# Changes to a minibinder against the toxin RelE

The target is the addiction module toxin RelE from Streptomycetaceae.

Target sequence: MGGEWYSIELEPEVREWLERCSLGEYRAAERFADRLAEEGELLPFPIASHLGGPVRELRIGPMRVTYWLAPGRRAVLLTVFRKTRSSEVYQVERAIRVQKTCAAQHGPAEGHDTYSRAEEEL

Starting binder sequence: MEAYLKKFGNRLEDYELRKTPEPDYYVVRVRLKDKNVVYIAWFKEENGELVFVEQRKLRIRPRR

A model of the two together, with the target as the first chain:
């Protein structure tokens, strides 16, 4: 199994965040996404944790990137938020709603952006 | 930034420049006519000019 990594897919919110975040945030997101792609469900606390139902989160400094592990070795990044409270009930509920929509879409049609670390062309 | 964008030539569809959370840093999203690819590039403002720092290529599947 040494060559089968998870594909990293992005819901629009996460793609949009990556397009406008700081360079430091982008680099951190890359490192965490690489680990997630390699380790999948084995990614340990405190890097990742469960939130609710099938939804987990990547813990990137003050930022949280929620995700779920979809069939077919896909890790889908769902939402992004800055942790500002000890409890983020709204953010957990929102991530679950996005996950349910995501799961429904993957059955009949594929419309997700994908993340890949490609060589620079310029 | 002008020189950077020029390298895309006729492939360029549009771009959007935004400030980042870091002071003096800007990020430009470059969309190409190939809808499967977006470039993200960071620039630092120095003496009134934007100086290229780094870029990344992001592969995208268009929404249907």
């Amino acid at each position: 199994m040494g060559g089968e990594w998870y594909s990293i897919e992005l819901e629009p919110e996460v793609r949009e965040w990556l397009e406008r975040c700081s360079l430091g945030e982008y680099r951190a997101a890359e490192r965490f996404a690489d680990r997630l792609a390699e380790e999948g469900e084995l990614l340990p606390f405190p890097i990742a944790s469960h939130l609710g139902g099938p939804v987990r989160e990547l813990r990137i400094g003050p930022m949280r990137v929620t995700y779920w592990l979809a069939p077919g070795r896909r890790a889908v990044l769902l939402t992004v938020f800055r942790k500002t409270r000890s409890s983020e009930v709204y953010q957990v509920e929102r991530a679950i709603r996005v996950q349910k929509t995501c799961a429904a879409q993957h059955g009949p049609a594929e419309g997700h952006d994908t993340y890949s670390r490609a060589e620079e062309e310029l | 930034m002008e020189a950077y964008l020029k390298k895309f030539g006729n492939r360029l569809e549009d771009y959007e420049l935004r400030k980042t959370p870091e002071p003096d840093y800007y990020v430009v999203r470059v969309r190409l006519k190939d809808k499967n690819v977006v470039y993200i590039a960071w620039f630092k403002e120095e003496n009134g000019e934007l100086v290229f720092v780094e870029q990344r290529k992001l592969r995208i599947r268009p929404r249907r």

All structures and binding outcomes here are computational predictions, and none has been measured.

## Round 1: R59S

Binder R59, on strand 4, only grazes target T114, Y115 and S116. The sequence containing R59S is predicted to bind about as tightly as the starting design, which remains the running best. S59 makes a backbone-to-backbone hydrogen bond with target S116, while binder R18 loses contact with target R20 and binder K57 loses its salt bridge to target E121. The arginine side chain appears dispensable.

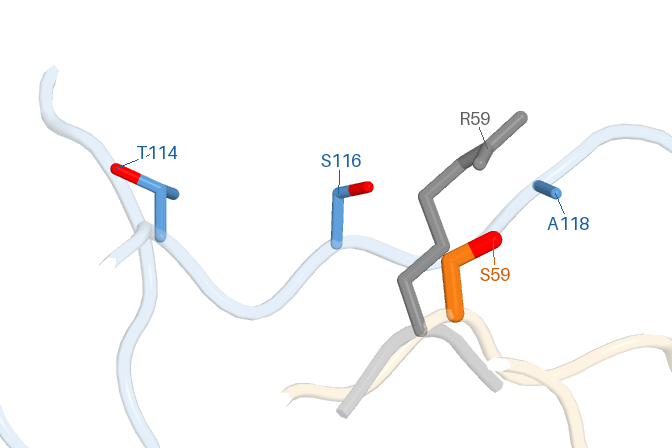
R59S beside target T114, S116 and A118, with the old side chain in gray, the new one in orange and target residues in blue. Each close-up shows one of several predicted models, with close polar atoms joined by dashes; the text counts only contacts that most of the models share.

## Round 2: E22L+R56K

Binder E22, in a loop, rests against target S22. Binder R56, on strand 4, lies against target Y26 and forms salt bridges with E30 and E120, close to the like-charged R27. Following E22L+R56K, the binder is expected to bind less tightly, and both changes are dropped. The variant cannot be placed reliably on the target. Lysine may not match arginine's reach and hydrogen bonding, but either change could be responsible.

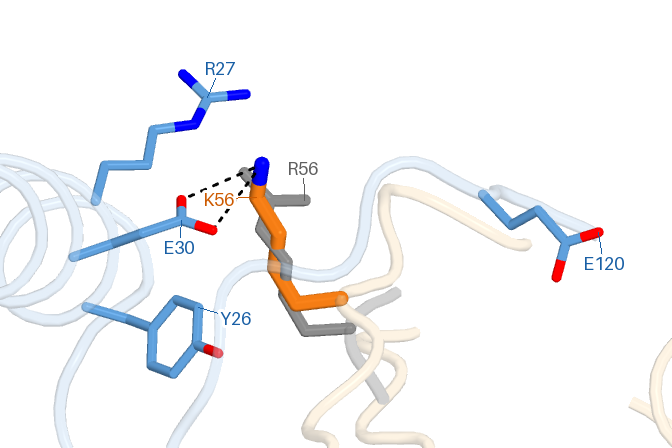
R56K with target Y26, R27, E30 and E120.

## Round 3: E16K

Binder E16, on strand 1, has no consistent contact with the target. The predicted effect of E16K is an increase in binding, and this variant becomes the running best. K16 finds no lasting partner either, and binder R56 loses its salt bridge to target E120, so the contacts do not explain the gain.

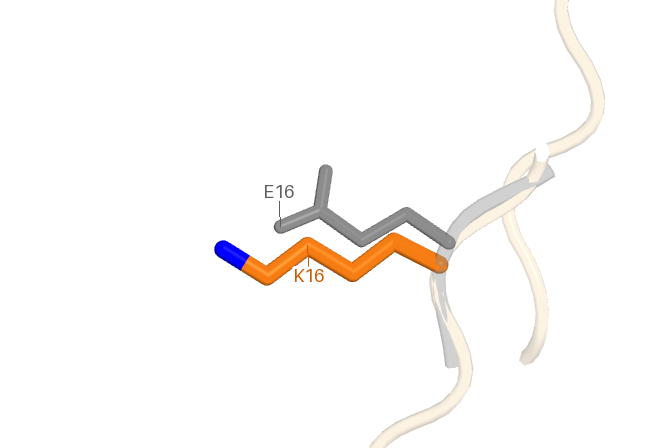
E16K, with no target residue near enough to be drawn.

## Round 4: R29H+R63S

Binder R29, on strand 2, forms a salt bridge with target E19. Binder R63, near the C-terminus, pairs with target E11 and touches G111. The sequence containing R29H+R63S is predicted to bind far more loosely and is set aside. Its position on the target is uncertain. Removing positive partners for both glutamates may be the cause, though the changes cannot be judged separately.

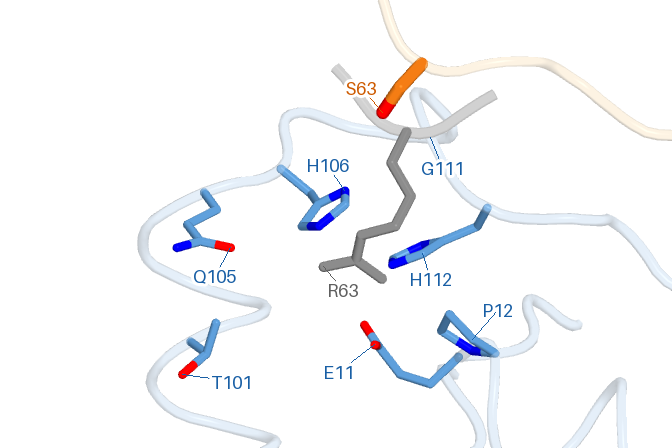
R63S with nearby target residues, including E11, P12, G111 and H112.

## Round 5: P21K+K57S

Binder P21, in a loop, brushes target S22, and binder K57, on strand 4, now rests on target A118. Following P21K+K57S, the binder is expected to bind far more tightly, and both changes join E16K in the running best.

K21 forms a salt bridge with target E25, despite the nearby positive charge of target R82. S57 sits against target E120 and hydrogen bonds to its backbone. Binder V37 also reaches E120, binder K35 bonds to the backbone of target E121, and binder T20 meets target S22, while binder I60 leaves target R15. The new charge pair and a closer fit to the target's C-terminal tail may both contribute.

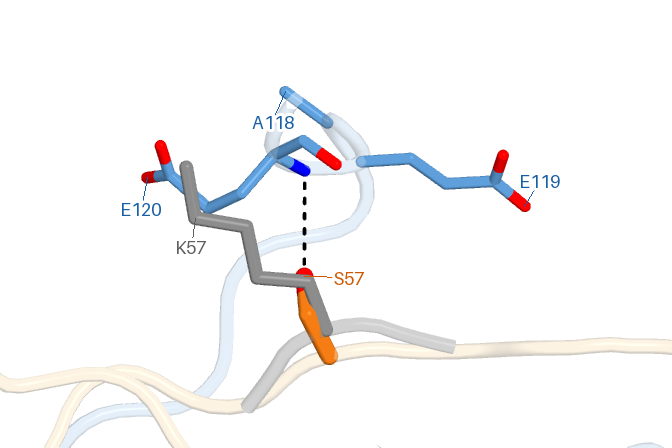
K57S with target A118, E119 and E120.

## Round 6: S57R

Binder S57 holds the backbone of target E120 through a hydrogen bond. For S57R, the computed result is a large decrease in binding, so serine stays. R57 only skims target S116 through E119, and binder K35 and V37 lose their hold on the tail. Although this tail is acidic, a close fit seems to matter more here than a positive charge.

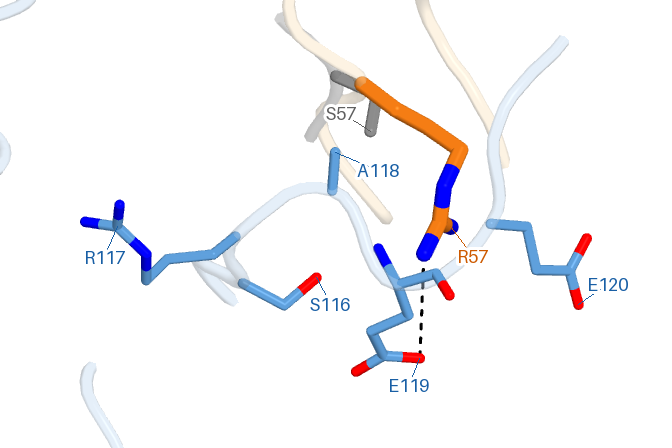
S57R alongside target S116 through E120.

## Round 7: S57E

The same binder serine, nestled against target E120, becomes glutamate. The sequence containing S57E is predicted to bind much more loosely and is not kept. E57 rests on target A118, and the tail contacts of binder F8, K35 and V37 disappear. Since long side chains of either charge fare poorly, size or the lost serine hydrogen bond is a likelier explanation than charge alone.

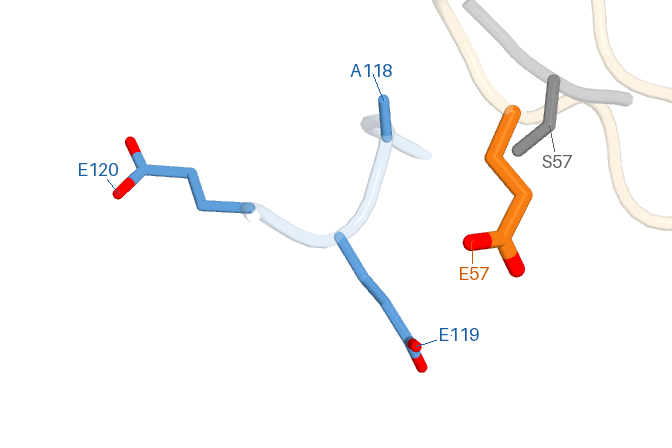
S57E with target A118, E119 and E120.

## Round 8: R61L

Binder R61, in the loop after strand 4, hydrogen bonds through its backbone to target D113. Following R61L, the binder is expected to bind far less tightly, and arginine is retained. No dependable bound arrangement emerges. Leucine could make the same backbone bond, so that contact does not explain the loss, although arginine may better suit the acidic surroundings.

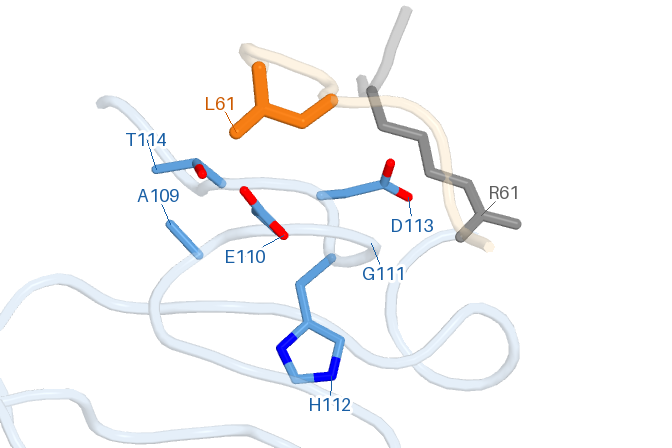
R61L alongside target A109 through T114.

## Round 9: E54Q

Binder E54, on strand 4, lies against target L23 and forms a salt bridge with R27. The modelled effect of E54Q is a large decrease in binding, and the running best stands. The variant has no reliable placement. Glutamine keeps nearly the same shape but lacks the charge, which suggests that the attraction to target R27 is important.

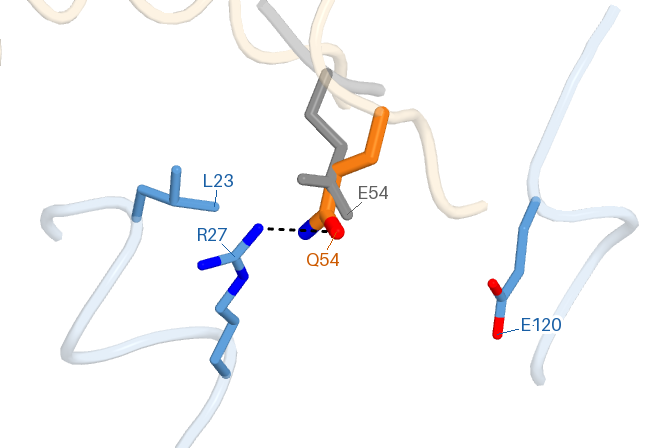
E54Q with target L23, R27 and E120.

## Round 10: L58A

Binder L58, on strand 4, fits against target L10, L18 and Y115. The sequence containing L58A is predicted to bind far more loosely and is discarded. A58 touches only Y115. Other contacts rearrange, with binder K21 losing its salt bridge to target E25 and binder R29 regaining one to target E19. Alanine is probably too short to cover this hydrophobic patch.

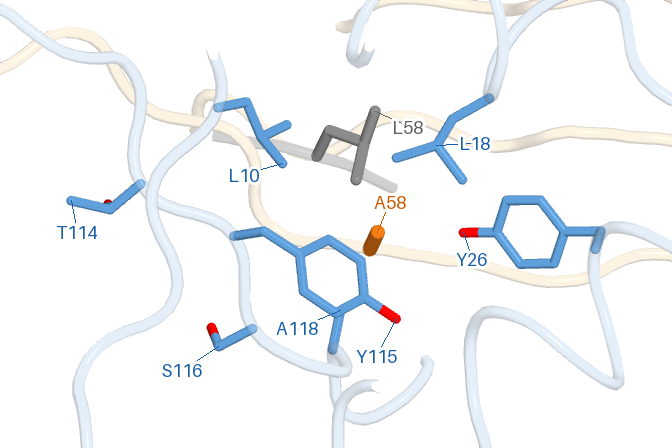
L58A among target residues including L10, L18, Y26 and Y115.

## Round 11: I40V

Binder I40, on strand 3, contacts target E19 and Y26. Following I40V, the binder is expected to bind much less tightly, so isoleucine stays. The modelled complex is too uncertain to show new contacts. Valine is just one carbon smaller, which suggests that the fit here tolerates little empty space.

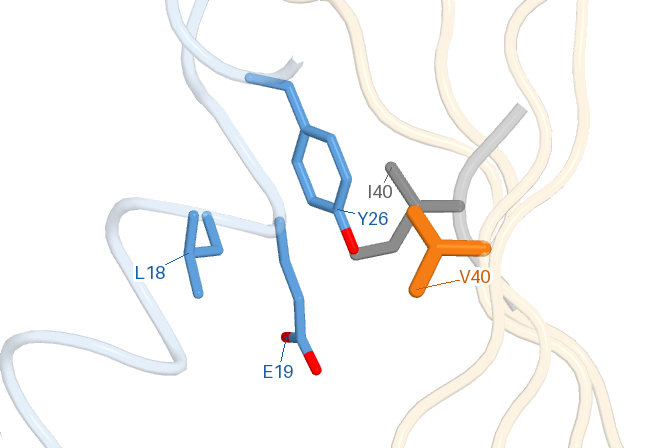
I40V with target L18, E19 and Y26.

## Round 12: V38K

Binder V38, on strand 3, makes only glancing contact with target E19. The prediction for V38K is a large decrease in binding, and the change is dropped. No trustworthy binding position is found. Lysine may be repelled by nearby target R15, or may support the strand less well than the β-branched valine.

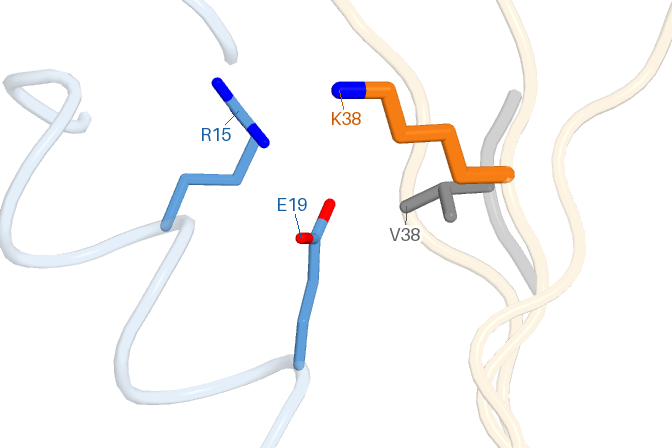
V38K laid onto the earlier design's pose, with target R15 and E19.

## Round 13: R31E

Binder R31, on strand 2, sits near the like-charged target R15. The sequence containing R31E is predicted to bind far more loosely, and arginine is kept. How the variant would dock is unclear. Reversing the charge should relieve repulsion from R15, but target E19 is also close and may repel the new glutamate.

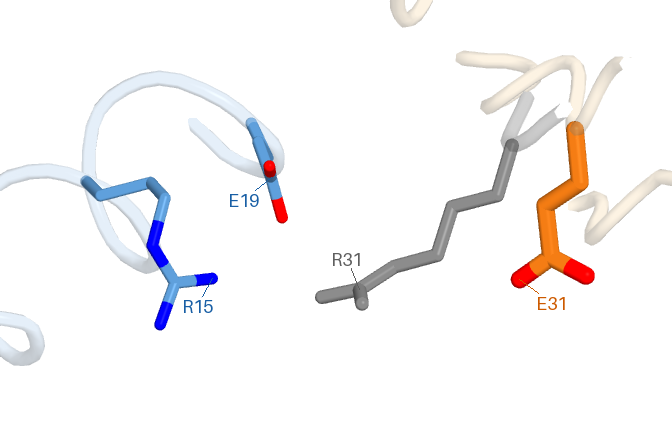
R31E with target R15 and E19.

## Round 14: P23K+S57K

Binder P23, in a loop, has no regular target partner, while binder S57 bonds to the backbone of target E120. Following P23K+S57K, the binder is expected to bind far less tightly, and neither change is carried forward. The binder shifts, and neither lysine settles against the target. Binder F8, K35 and V37 lose the tail, although I60 and R63 gain contacts with target R15 and E11, respectively. The tail losses echo the other replacements of S57, but P23K may contribute too.

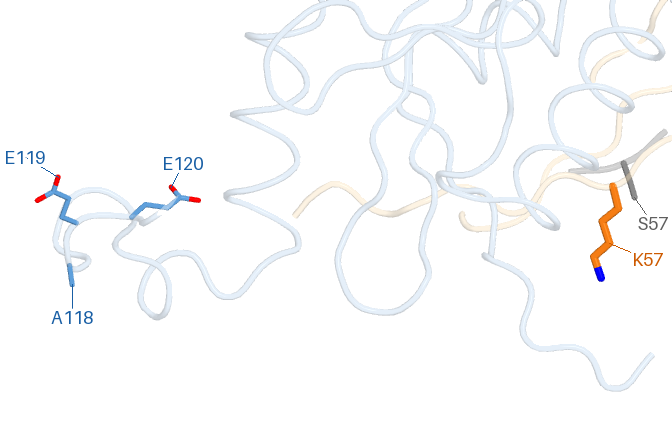
S57K with target A118, E119 and E120.

## Round 15: T20W

Binder T20, in a loop, leans on target S22. For T20W, the computed outcome is a large decrease in binding, so threonine remains. The variant's bound position is unresolved. The bulky indole ring may not fit where this loop meets the target.

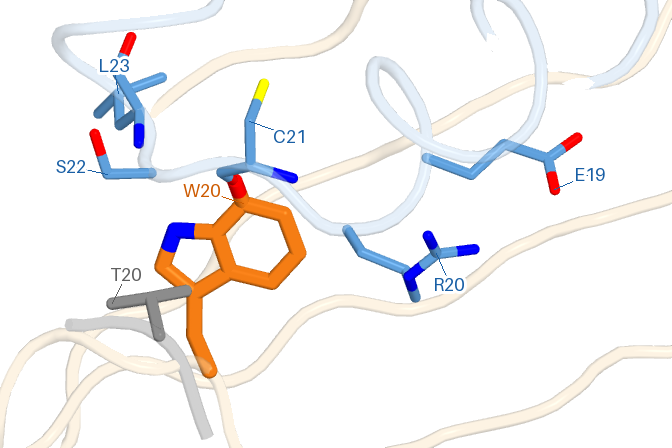
T20W alongside target E19 through L23.

## Round 16: I60N

Binder I60, just past strand 4, rests against target D113. The sequence containing I60N is predicted to bind much more loosely and is set aside. N60 hardly reaches D113, binder K35 loses its bond to target E121, and binder S57 no longer fits closely against target E120. A larger, nonpolar side chain probably helps seat this end of the strand.

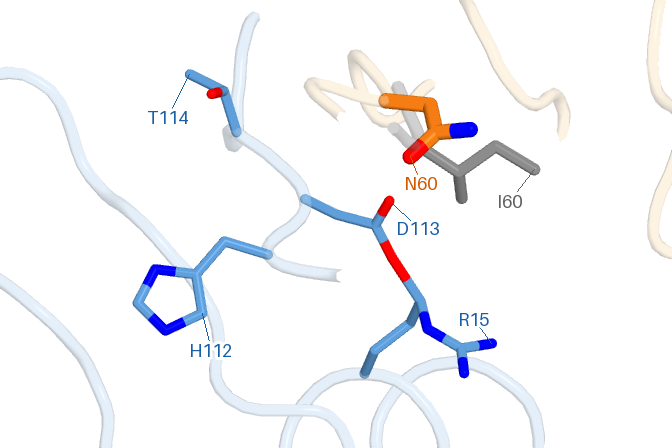
I60N with target R15, H112, D113 and T114.

## Round 17: R29S

In the running best, binder R29 touches target E19 but no longer forms a salt bridge with it. The predicted effect of R29S is an increase in binding, and the change is carried forward. S29 keeps the contact and adds a hydrogen bond to E19. A short hydroxyl side chain may serve this glutamate better than an unpaired arginine, while also reducing positive charge near target R15. Histidine appears here only alongside R63S, so its own effect is unknown.

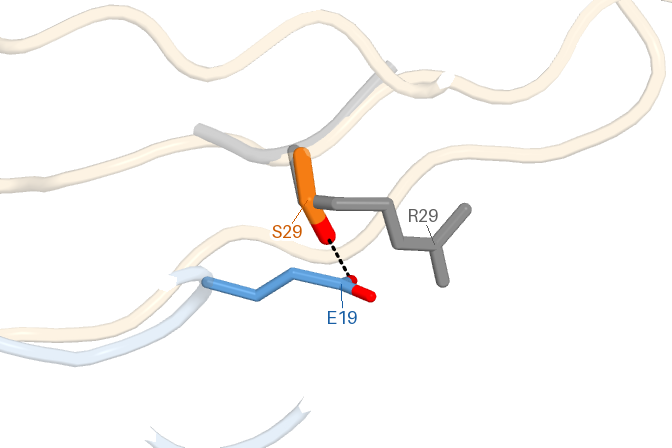
R29S with target E19.

## E16K+P21K+R29S+K57S

The overall best design carries these changes and is predicted to bind far more tightly than the starting design, with a confidently modelled interface.

Final binder sequence: MEAYLKKFGNRLEDYKLRKTKEPDYYVVSVRLKDKNVVYIAWFKEENGELVFVEQRSLRIRPRR

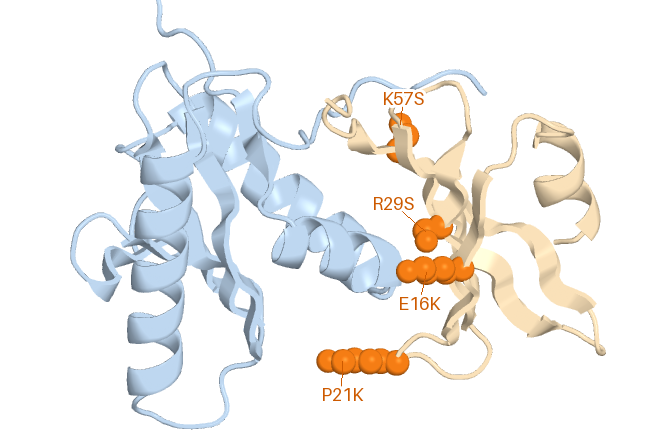
The whole final complex, with the target in pale blue, the binder in pale orange and the side chains that differ from the start as orange spheres.

## What this target wants from a binder

The predictions favor full-sized hydrophobic side chains on and just beyond the binder's sheet: I40 against target E19 and Y26, L58 against target L10, L18 and Y115, and I60 against target R15 and D113. Binder W42 also covers target S22, L23 and Y26, though no round tests it.

Around these, the favored design pairs binder E54 with target R27, R31 with target E19, R56 with target E30, and K21 with target E25. Single changes support E54 and R31, whereas positions 56 and 21 are tested only in combination. Arginine is also preferred to leucine at binder position 61, and lysine to glutamate at 16, without a clear explanation from the contacts.

Small hydroxyl side chains are favored where the chains come close: binder S57 at the backbone of target E120, S29 at target E19, and T20 at target S22. The predictions argue against long side chains at binder position 57, bulk at 20, lysine at 38, smaller residues at 40 or 58, asparagine at 60, and neutralizing E54 or reversing the charge of R31.